Editing a minibinder against a FlgD/Vpr Ig-like domain

The starting design is an 85-residue minibinder that pairs its second strand with a strand of the target, a FlgD/Vpr Ig-like domain-containing protein from a candidate division KSB1 bacterium. All structures and changes in binding described here are predictions rather than measurements.

Target: MARRLHDPGDLPKSFDDEEVISDQSPVTSYELSQNYPNPFNPSTTISFQLPVISEVLLSIFNTNGQLVKKLAAGEMGPGRHNLVWDATDARGQRVASGVYLYVLKAGDPSAGSGRGFTAQRKLVLMK

Starting design: DEDDFLYLIIRPFDENDLNLLMPSKEYLEDVLEKAEEKGRYFFFKAKSFEELLEKVKETLKEEFDEDEVDFDEVEKILEIMYKNQ

Predicted starting complex, target first:
């Protein structure tokens, strides 16, 4: 079951036959993509891929390792996902220009605790 | 045992400094296969985070000059990843 990520409002109304349901998410591996734009102002899109239903945590940190914001937490379905960071912290306050880190922690919930994938990339905010 | 190992793959990218991936053992082969498809990568296996850091620093210093890779920054990033796994 897909999580309530924003589907495009222009979702095609083609009714897939039951035999073509598997064509919805042709991803085969966990992946964390570079954000776009980068450098960015005022917002950037972070993209990642899940090959299966996964327990996901995507977090923004400053370079001192302090958590700035959790952009996603919980179970998410297979496929490609896009999240927007507007350069605000958890209180909604705009953060300072500079380098930040985004970290994806994802794992197959059926594989048990401690099984997963963690990846990290940098992003650059230039106000 | 082997379930207690830390695994790290580092893939250099031109757009950013380094892409760092810490898979559990169950996903290690998949991550290595994708890294091999994309080109150059470094693979590390260690029983502790301190051992991992020493292996990473030794390898990166052999493979890169200090103006190609900021080793202190890589250490800080790995600490963030390890604390949040």
């Amino acid at each position: 079951m897909a999580r309530r990520l924003h589907d495009p409002g222009d979702l095609p109304k083609s009714f897939d036959d039951e035999e073509v349901i598997s064509d919805q998410s042709p991803v085969t591996s966990y992946e964390l993509s570079q954000n776009y734009p980068n450098p960015f102002n005022p917002s950037t899109t972070i993209s990642f891929q899940l090959p299966v239903i996964s327990e996901v945590l995507l977090s923004i940190f400053n370079t001192n390792g302090q958590l700035v914001k959790k952009l996603a937490a919980g179970e998410m379905g297979p496929g490609r996902h896009n999240l927007v960071w507007d350069a605000t912290d958890a209180r909604g306050q705009r953060v300072a220009s500079g380098v930040y880190l985004y970290v994806l922690k994802a794992g197959d919930p059926s594989a048990g605790s401690g099984r997963g994938f963690t990846a990290q990339r940098k992003l650059v905010l230039m106000k | 045992d082997e379930d207690d190992f830390l695994y790290l793959i580092i893939r250099p990218f031109d757009e950013n400094d380094l892409n760092l991936l810490m898979p559990s053992k169950e996903y290690l082969e998949d991550v290595l296969e994708k890294a091999e498809e994309k080109g150059r990568y470094f693979f590390f296996k260690a029983k502790s985070f301190e051992e991992l850091l020493e292996k990473v620093k030794e390898t990166l210093k052999e493979e890169f000059d200090e103006d190609e890779v900021d080793f202190d920054e890589v250490e800080k990033i790995l600490e963030i990843m390890y604390k949040n796994q």

Binder Leu20 and Met22 form backbone hydrogen bonds with target Gln120 and Thr118. The binder's third helix covers target Phe61 and Leu101, while its first helix reaches target Phe117 and Glu31. Each mutant is compared with the working design, the best one so far.

The first mutant is F13L+E15F+L21P+I77L. Binder Phe13 rests on target Arg121, Glu15 grazes Gln34, Leu21 covers Phe117 and Ala119, and Ile77 meets Leu101 and Gln120. Predicted affinity falls sharply, and the complex cannot be modelled reliably. Proline may disrupt the pairing strand, though no edit is isolated.

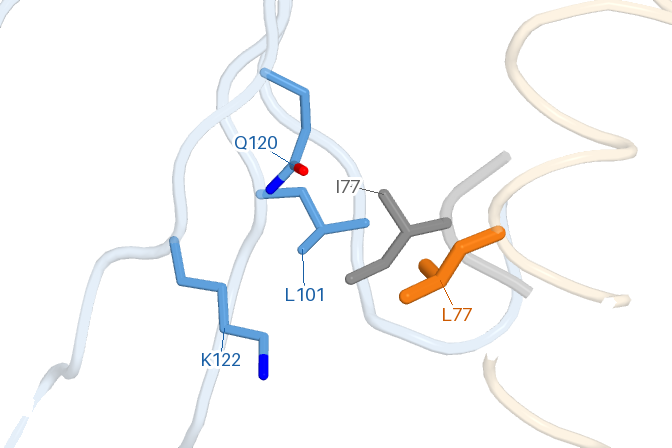
I77L overlaid on the earlier pose near target Leu101, Gln120 and Lys122, with the old side chain gray, the new one orange and target residues blue. These views use one predicted model apiece and draw its polar contacts as dashes; the text counts only contacts that most of the models share.

D17L replaces a binder aspartate that forms a salt bridge with target Lys122. The mutant is expected to be a weaker binder, and its placement is uncertain. Leucine probably suits the lysine's charged surroundings poorly.

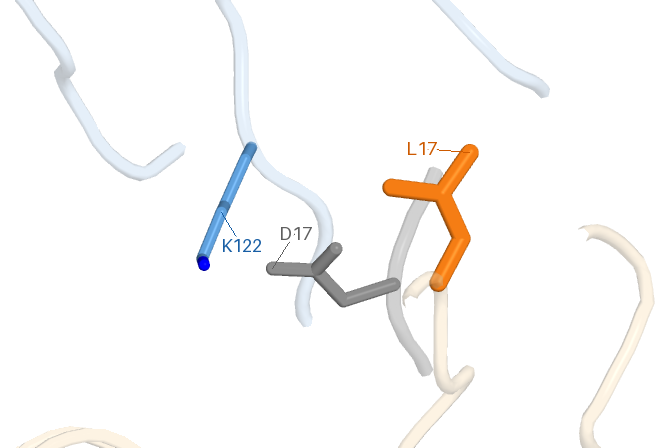
D17L overlaid on the earlier pose beside target Lys122.

In F13V+E15H+L20E+I80N, the binder residues near target Arg121 and Gln34 change along with Leu20, which pairs with target Gln120, and Ile80, which covers target Phe61, Gly65 and Leu101. Predicted affinity falls steeply, with no dependable pose. Polar asparagine facing a hydrophobic patch is one possible cause.

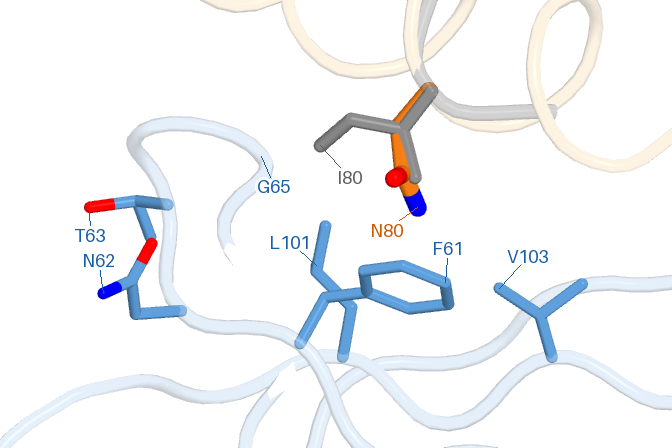
I80N overlaid on the earlier pose near target Phe61, Gly65 and Leu101.

F13L+P23V+D30L+I77V alters binder Phe13 and Ile77, against target Arg121 and Leu101, plus Pro23 and Asp30, which brush target Gly116 and Phe117, and Thr28, respectively. A much weaker binder is expected. Without a trustworthy structure, the cause stays open.

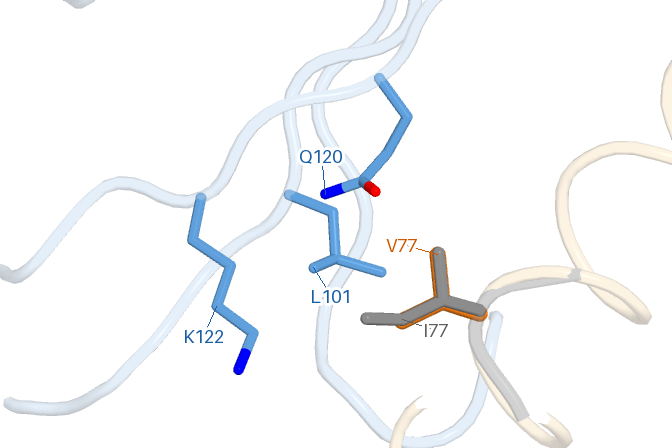
I77V overlaid on the earlier pose near target Leu101 and Gln120.

M81L changes a third-helix residue lying across target Thr118, Ala119 and Gln120. Predicted affinity is about the same, and the edit is left out. Leucine covers the same stretch, suggesting that either hydrophobic side chain serves, although binder Tyr27 loses its hydrogen bond to the target Asp108 backbone.

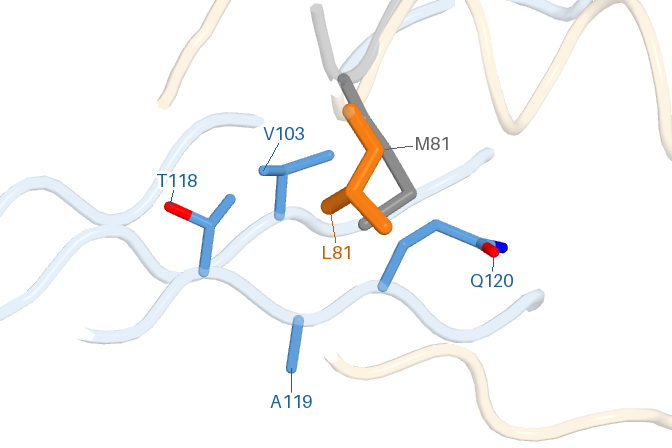
M81L against target Thr118, Ala119 and Gln120.

V31Q changes a first-helix valine that leans on target Phe117. Predicted affinity rises substantially, and this becomes the working design. Glutamine keeps that contact and hydrogen-bonds to the backbone of target Tyr30. Its length and polar tip probably let it serve both neighbours, outweighing the loss, again, of binder Tyr27's bond to target Asp108.

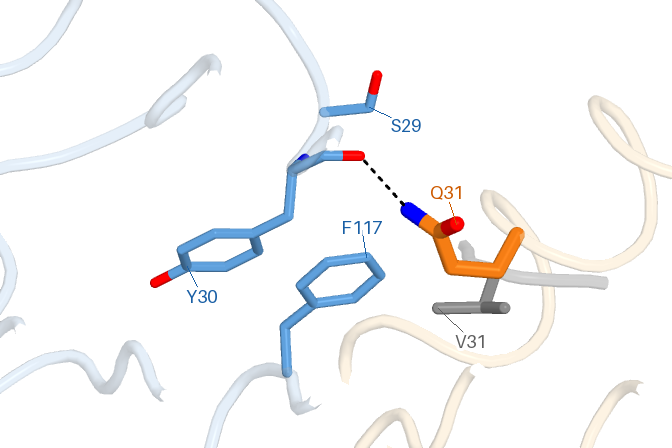
V31Q with target Ser29, Tyr30 and Phe117.

Next door, D30E lengthens a binder residue that only skims target Thr28 and Ser29. Predicted affinity holds level, so Asp30 stays. Glutamate takes over the contact with target Ser29 from binder Lys34, which instead bonds to the target's Tyr30 backbone and Glu31. The rearrangement apparently brings no net benefit.

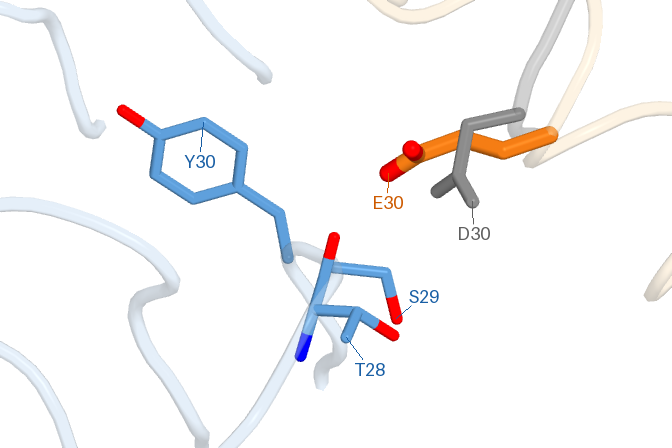
D30E near target Thr28, Ser29 and Tyr30.

L20V+D30S+Y82L+Q85H combines the binder position paired with target Gln120 and marginal contacts: Asp30 near target Ser29, and Tyr82 and Gln85 near target Lys105. The mutant is expected to be a far weaker binder and cannot be placed reliably. L20V, at the heart of the strand pairing, is a suspect but is not isolated.

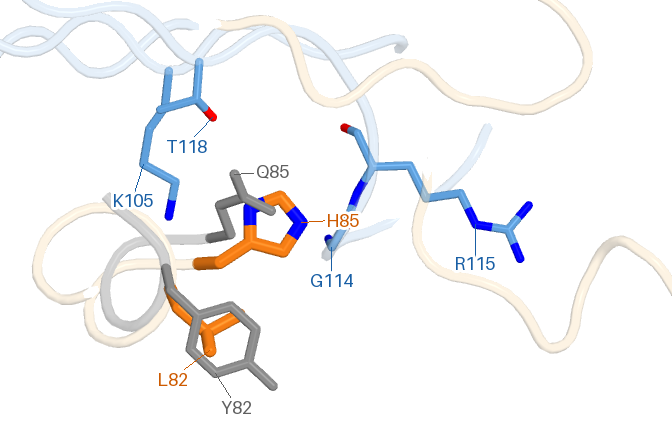
Q85H and Y82L near target Lys105 and Arg115.

L20T changes binder Leu20 alone, whose contact with target Gln120 is through the backbone. Predicted affinity falls a long way. Threonine keeps the pairing and adds a hydrogen bond to Gln120, and binder Asp17 gains a salt bridge to target Arg121, but the pose shifts and binder Lys34 leaves target Ser29. The gained contacts do not explain the fall; leucine's hydrophobic bulk may support the binder's own fold.

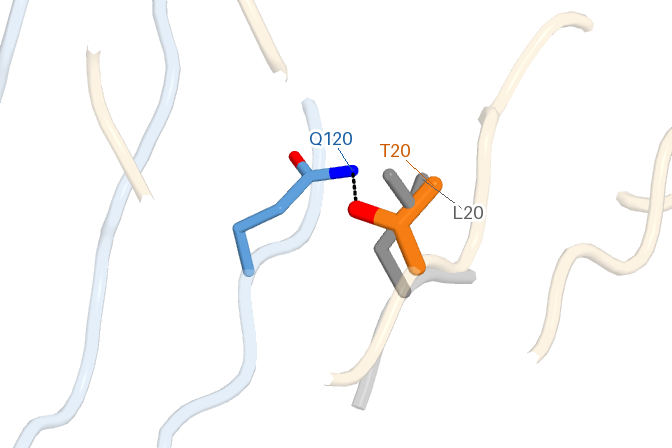
L20T beside target Gln120.

In D4W+E26G+K34Y+I77T, binder Asp4 and Glu26 have no lasting target contact in the working design, while Lys34 meets target Ser29 and Ile77 meets Leu101 and Gln120. A far weaker binder is expected, with no credible pose. Threonine may cover Leu101 poorly, but the other edits could contribute.

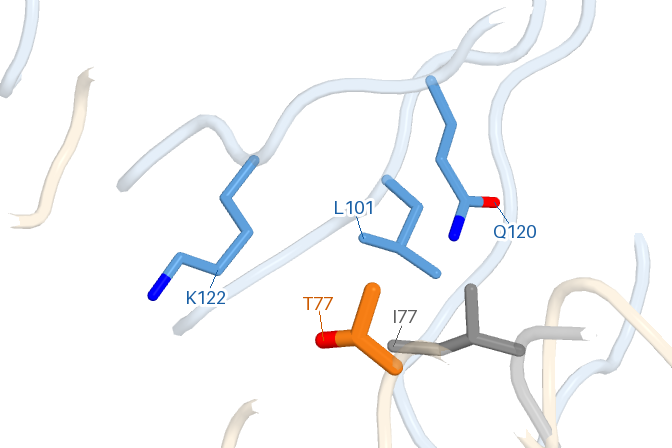
I77T near target Leu101, Gln120 and Lys122.

F13Q replaces a first-strand phenylalanine that now sits against target Gln34. This mutant is expected to be a stronger binder and is carried forward. Glutamine only grazes target Arg121, while binder Asn16 gains a backbone hydrogen bond to target Lys122. A polar residue may suit these polar neighbours and let the adjoining loop settle.

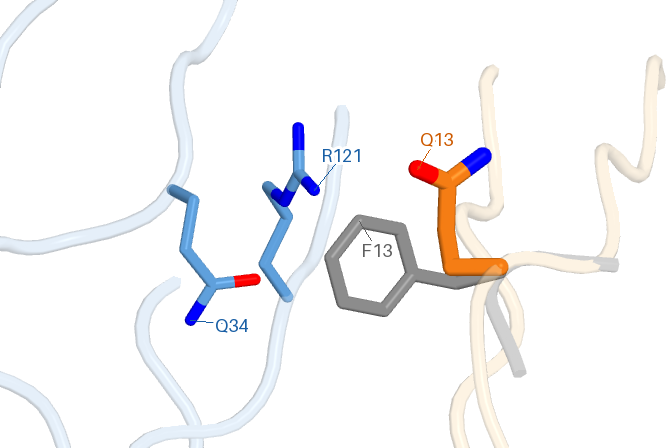
F13Q near target Gln34 and Arg121.

Q85M changes the binder's last residue, in light contact with target Lys105. Predicted affinity is essentially unchanged, and Gln85 remains. The pose shifts, and methionine rests on target Thr118 while its backbone bonds to Lys105. Contacts at a mobile chain end may count for little.

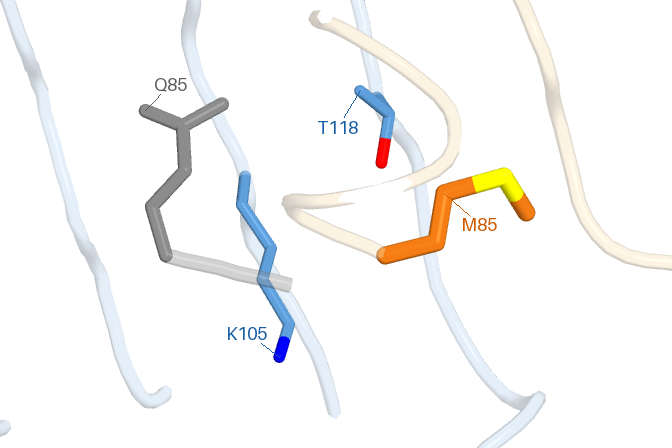
Q85M near target Lys105 and Thr118, with the old binder overlaid on the new pose.

S24R replaces a binder loop serine that lies against target Arg115 and Gly116 and bonds to the Gly116 backbone through both backbone and side chain. Predicted affinity falls heavily. The backbone bond survives, while the side-chain bond is lost. A long, positive side chain beside target Arg115 is the likely problem.

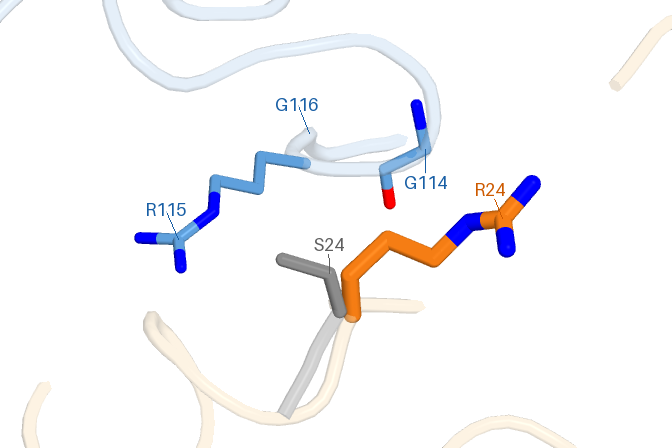
S24R beside target Arg115 and Gly116.

M22S+Q31Y+I77S+I80F alters binder Met22, paired with target Thr118; Gln31, against target Tyr30 and Phe117; Ile77, on target Leu101; and Ile80, on target Phe61. The result is expected to be a much weaker binder, and its pose is unresolved. Tyrosine may not reproduce glutamine's hydrogen bond and serine offers little hydrophobic surface, but these effects cannot be separated.

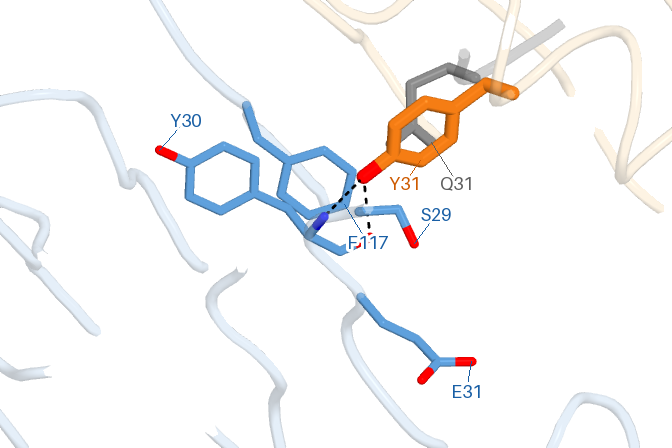
Q31Y near target Tyr30 and Phe117.

N84L changes a third-helix asparagine that by now only skirts target Lys105. Predicted affinity rises, and the edit joins the working design. Leucine reaches target Val103 and its backbone bonds to Lys105, plausibly extending the helix's hydrophobic face.

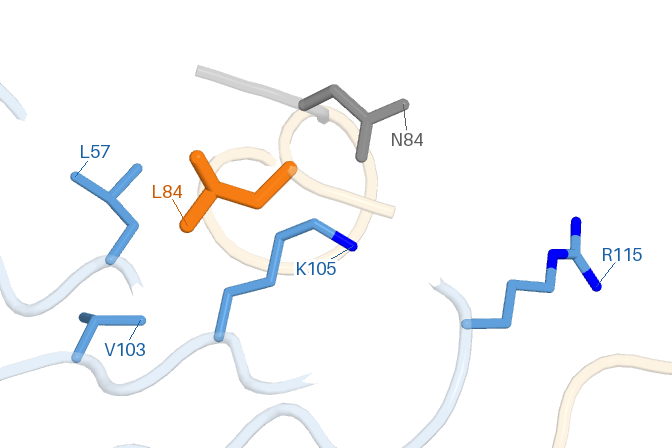
N84L near target Leu57, Val103 and Lys105.

L21A+S24P+E66P+M81L changes binder Leu21 on target Phe117, Ser24 bonded to target Gly116, Glu66 with no steady target contact, and Met81 across target Thr118 to Gln120. A stronger binder is expected, and all four edits are kept. Ala21 touches target Phe117 and Ala119, Pro24 trades serine's hydrogen bonds for contact with Gly116 and Phe117, and Leu81 adds a backbone bond to Thr118. Binder Leu6 reaches target Arg115, and Tyr27 moves from target Gly116 toward Ser29 and Pro51. Closer seating may explain the gain, but no single edit can be credited, and M81L alone was neutral earlier.

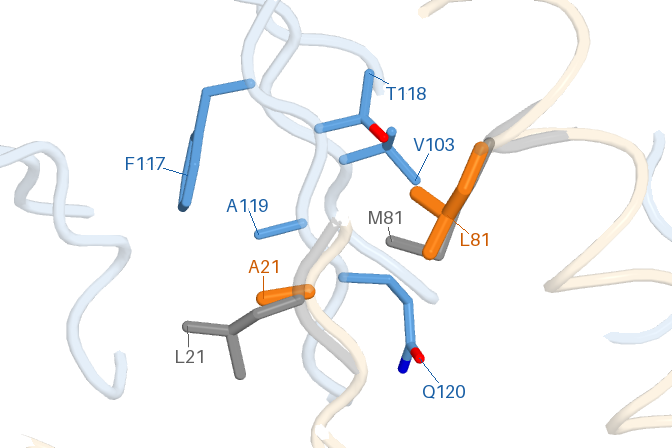
M81L and L21A near target Phe117, Thr118, Ala119 and Gln120, with the old binder overlaid on the new pose.

The best design overall carries F13Q+L21A+S24P+V31Q+E66P+M81L+N84L. Its interface is modelled with confidence, and it is expected to be a far stronger binder than the start.

Final design: DEDDFLYLIIRPQDENDLNLAMPPKEYLEDQLEKAEEKGRYFFFKAKSFEELLEKVKETLKEEFDPDEVDFDEVEKILEILYKLQ

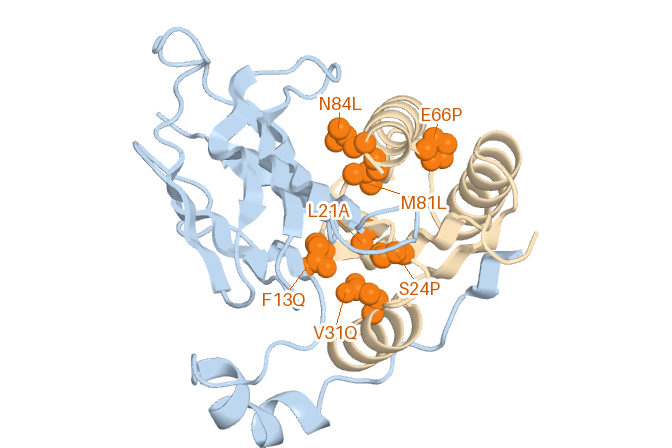
The final complex, with the target pale blue, the binder pale orange and side chains that differ from the start as orange spheres.

The predictions favor a binder that pairs its backbone with target Thr118 and Gln120, keeping leucine at position 20. They favor hydrophobic side chains at binder positions 77, 80, 81 and 84, over target Phe61, Leu101, Val103 and the paired strand, although the isoleucines at 77 and 80 were only changed alongside other residues. Glutamine suits binder position 31, where it can reach the target Tyr30 backbone, and position 13, near target Arg121. Aspartate at 17 suits target Lys122, and compact alanine and proline at 21 and 24 are accommodated together against target Phe117.

The predictions argue against arginine at binder position 24, leucine at 17 and threonine at 20. Extra contacts at binder positions 30 and 85 bring no expected gain, so a new contact alone is not enough reason to keep an edit.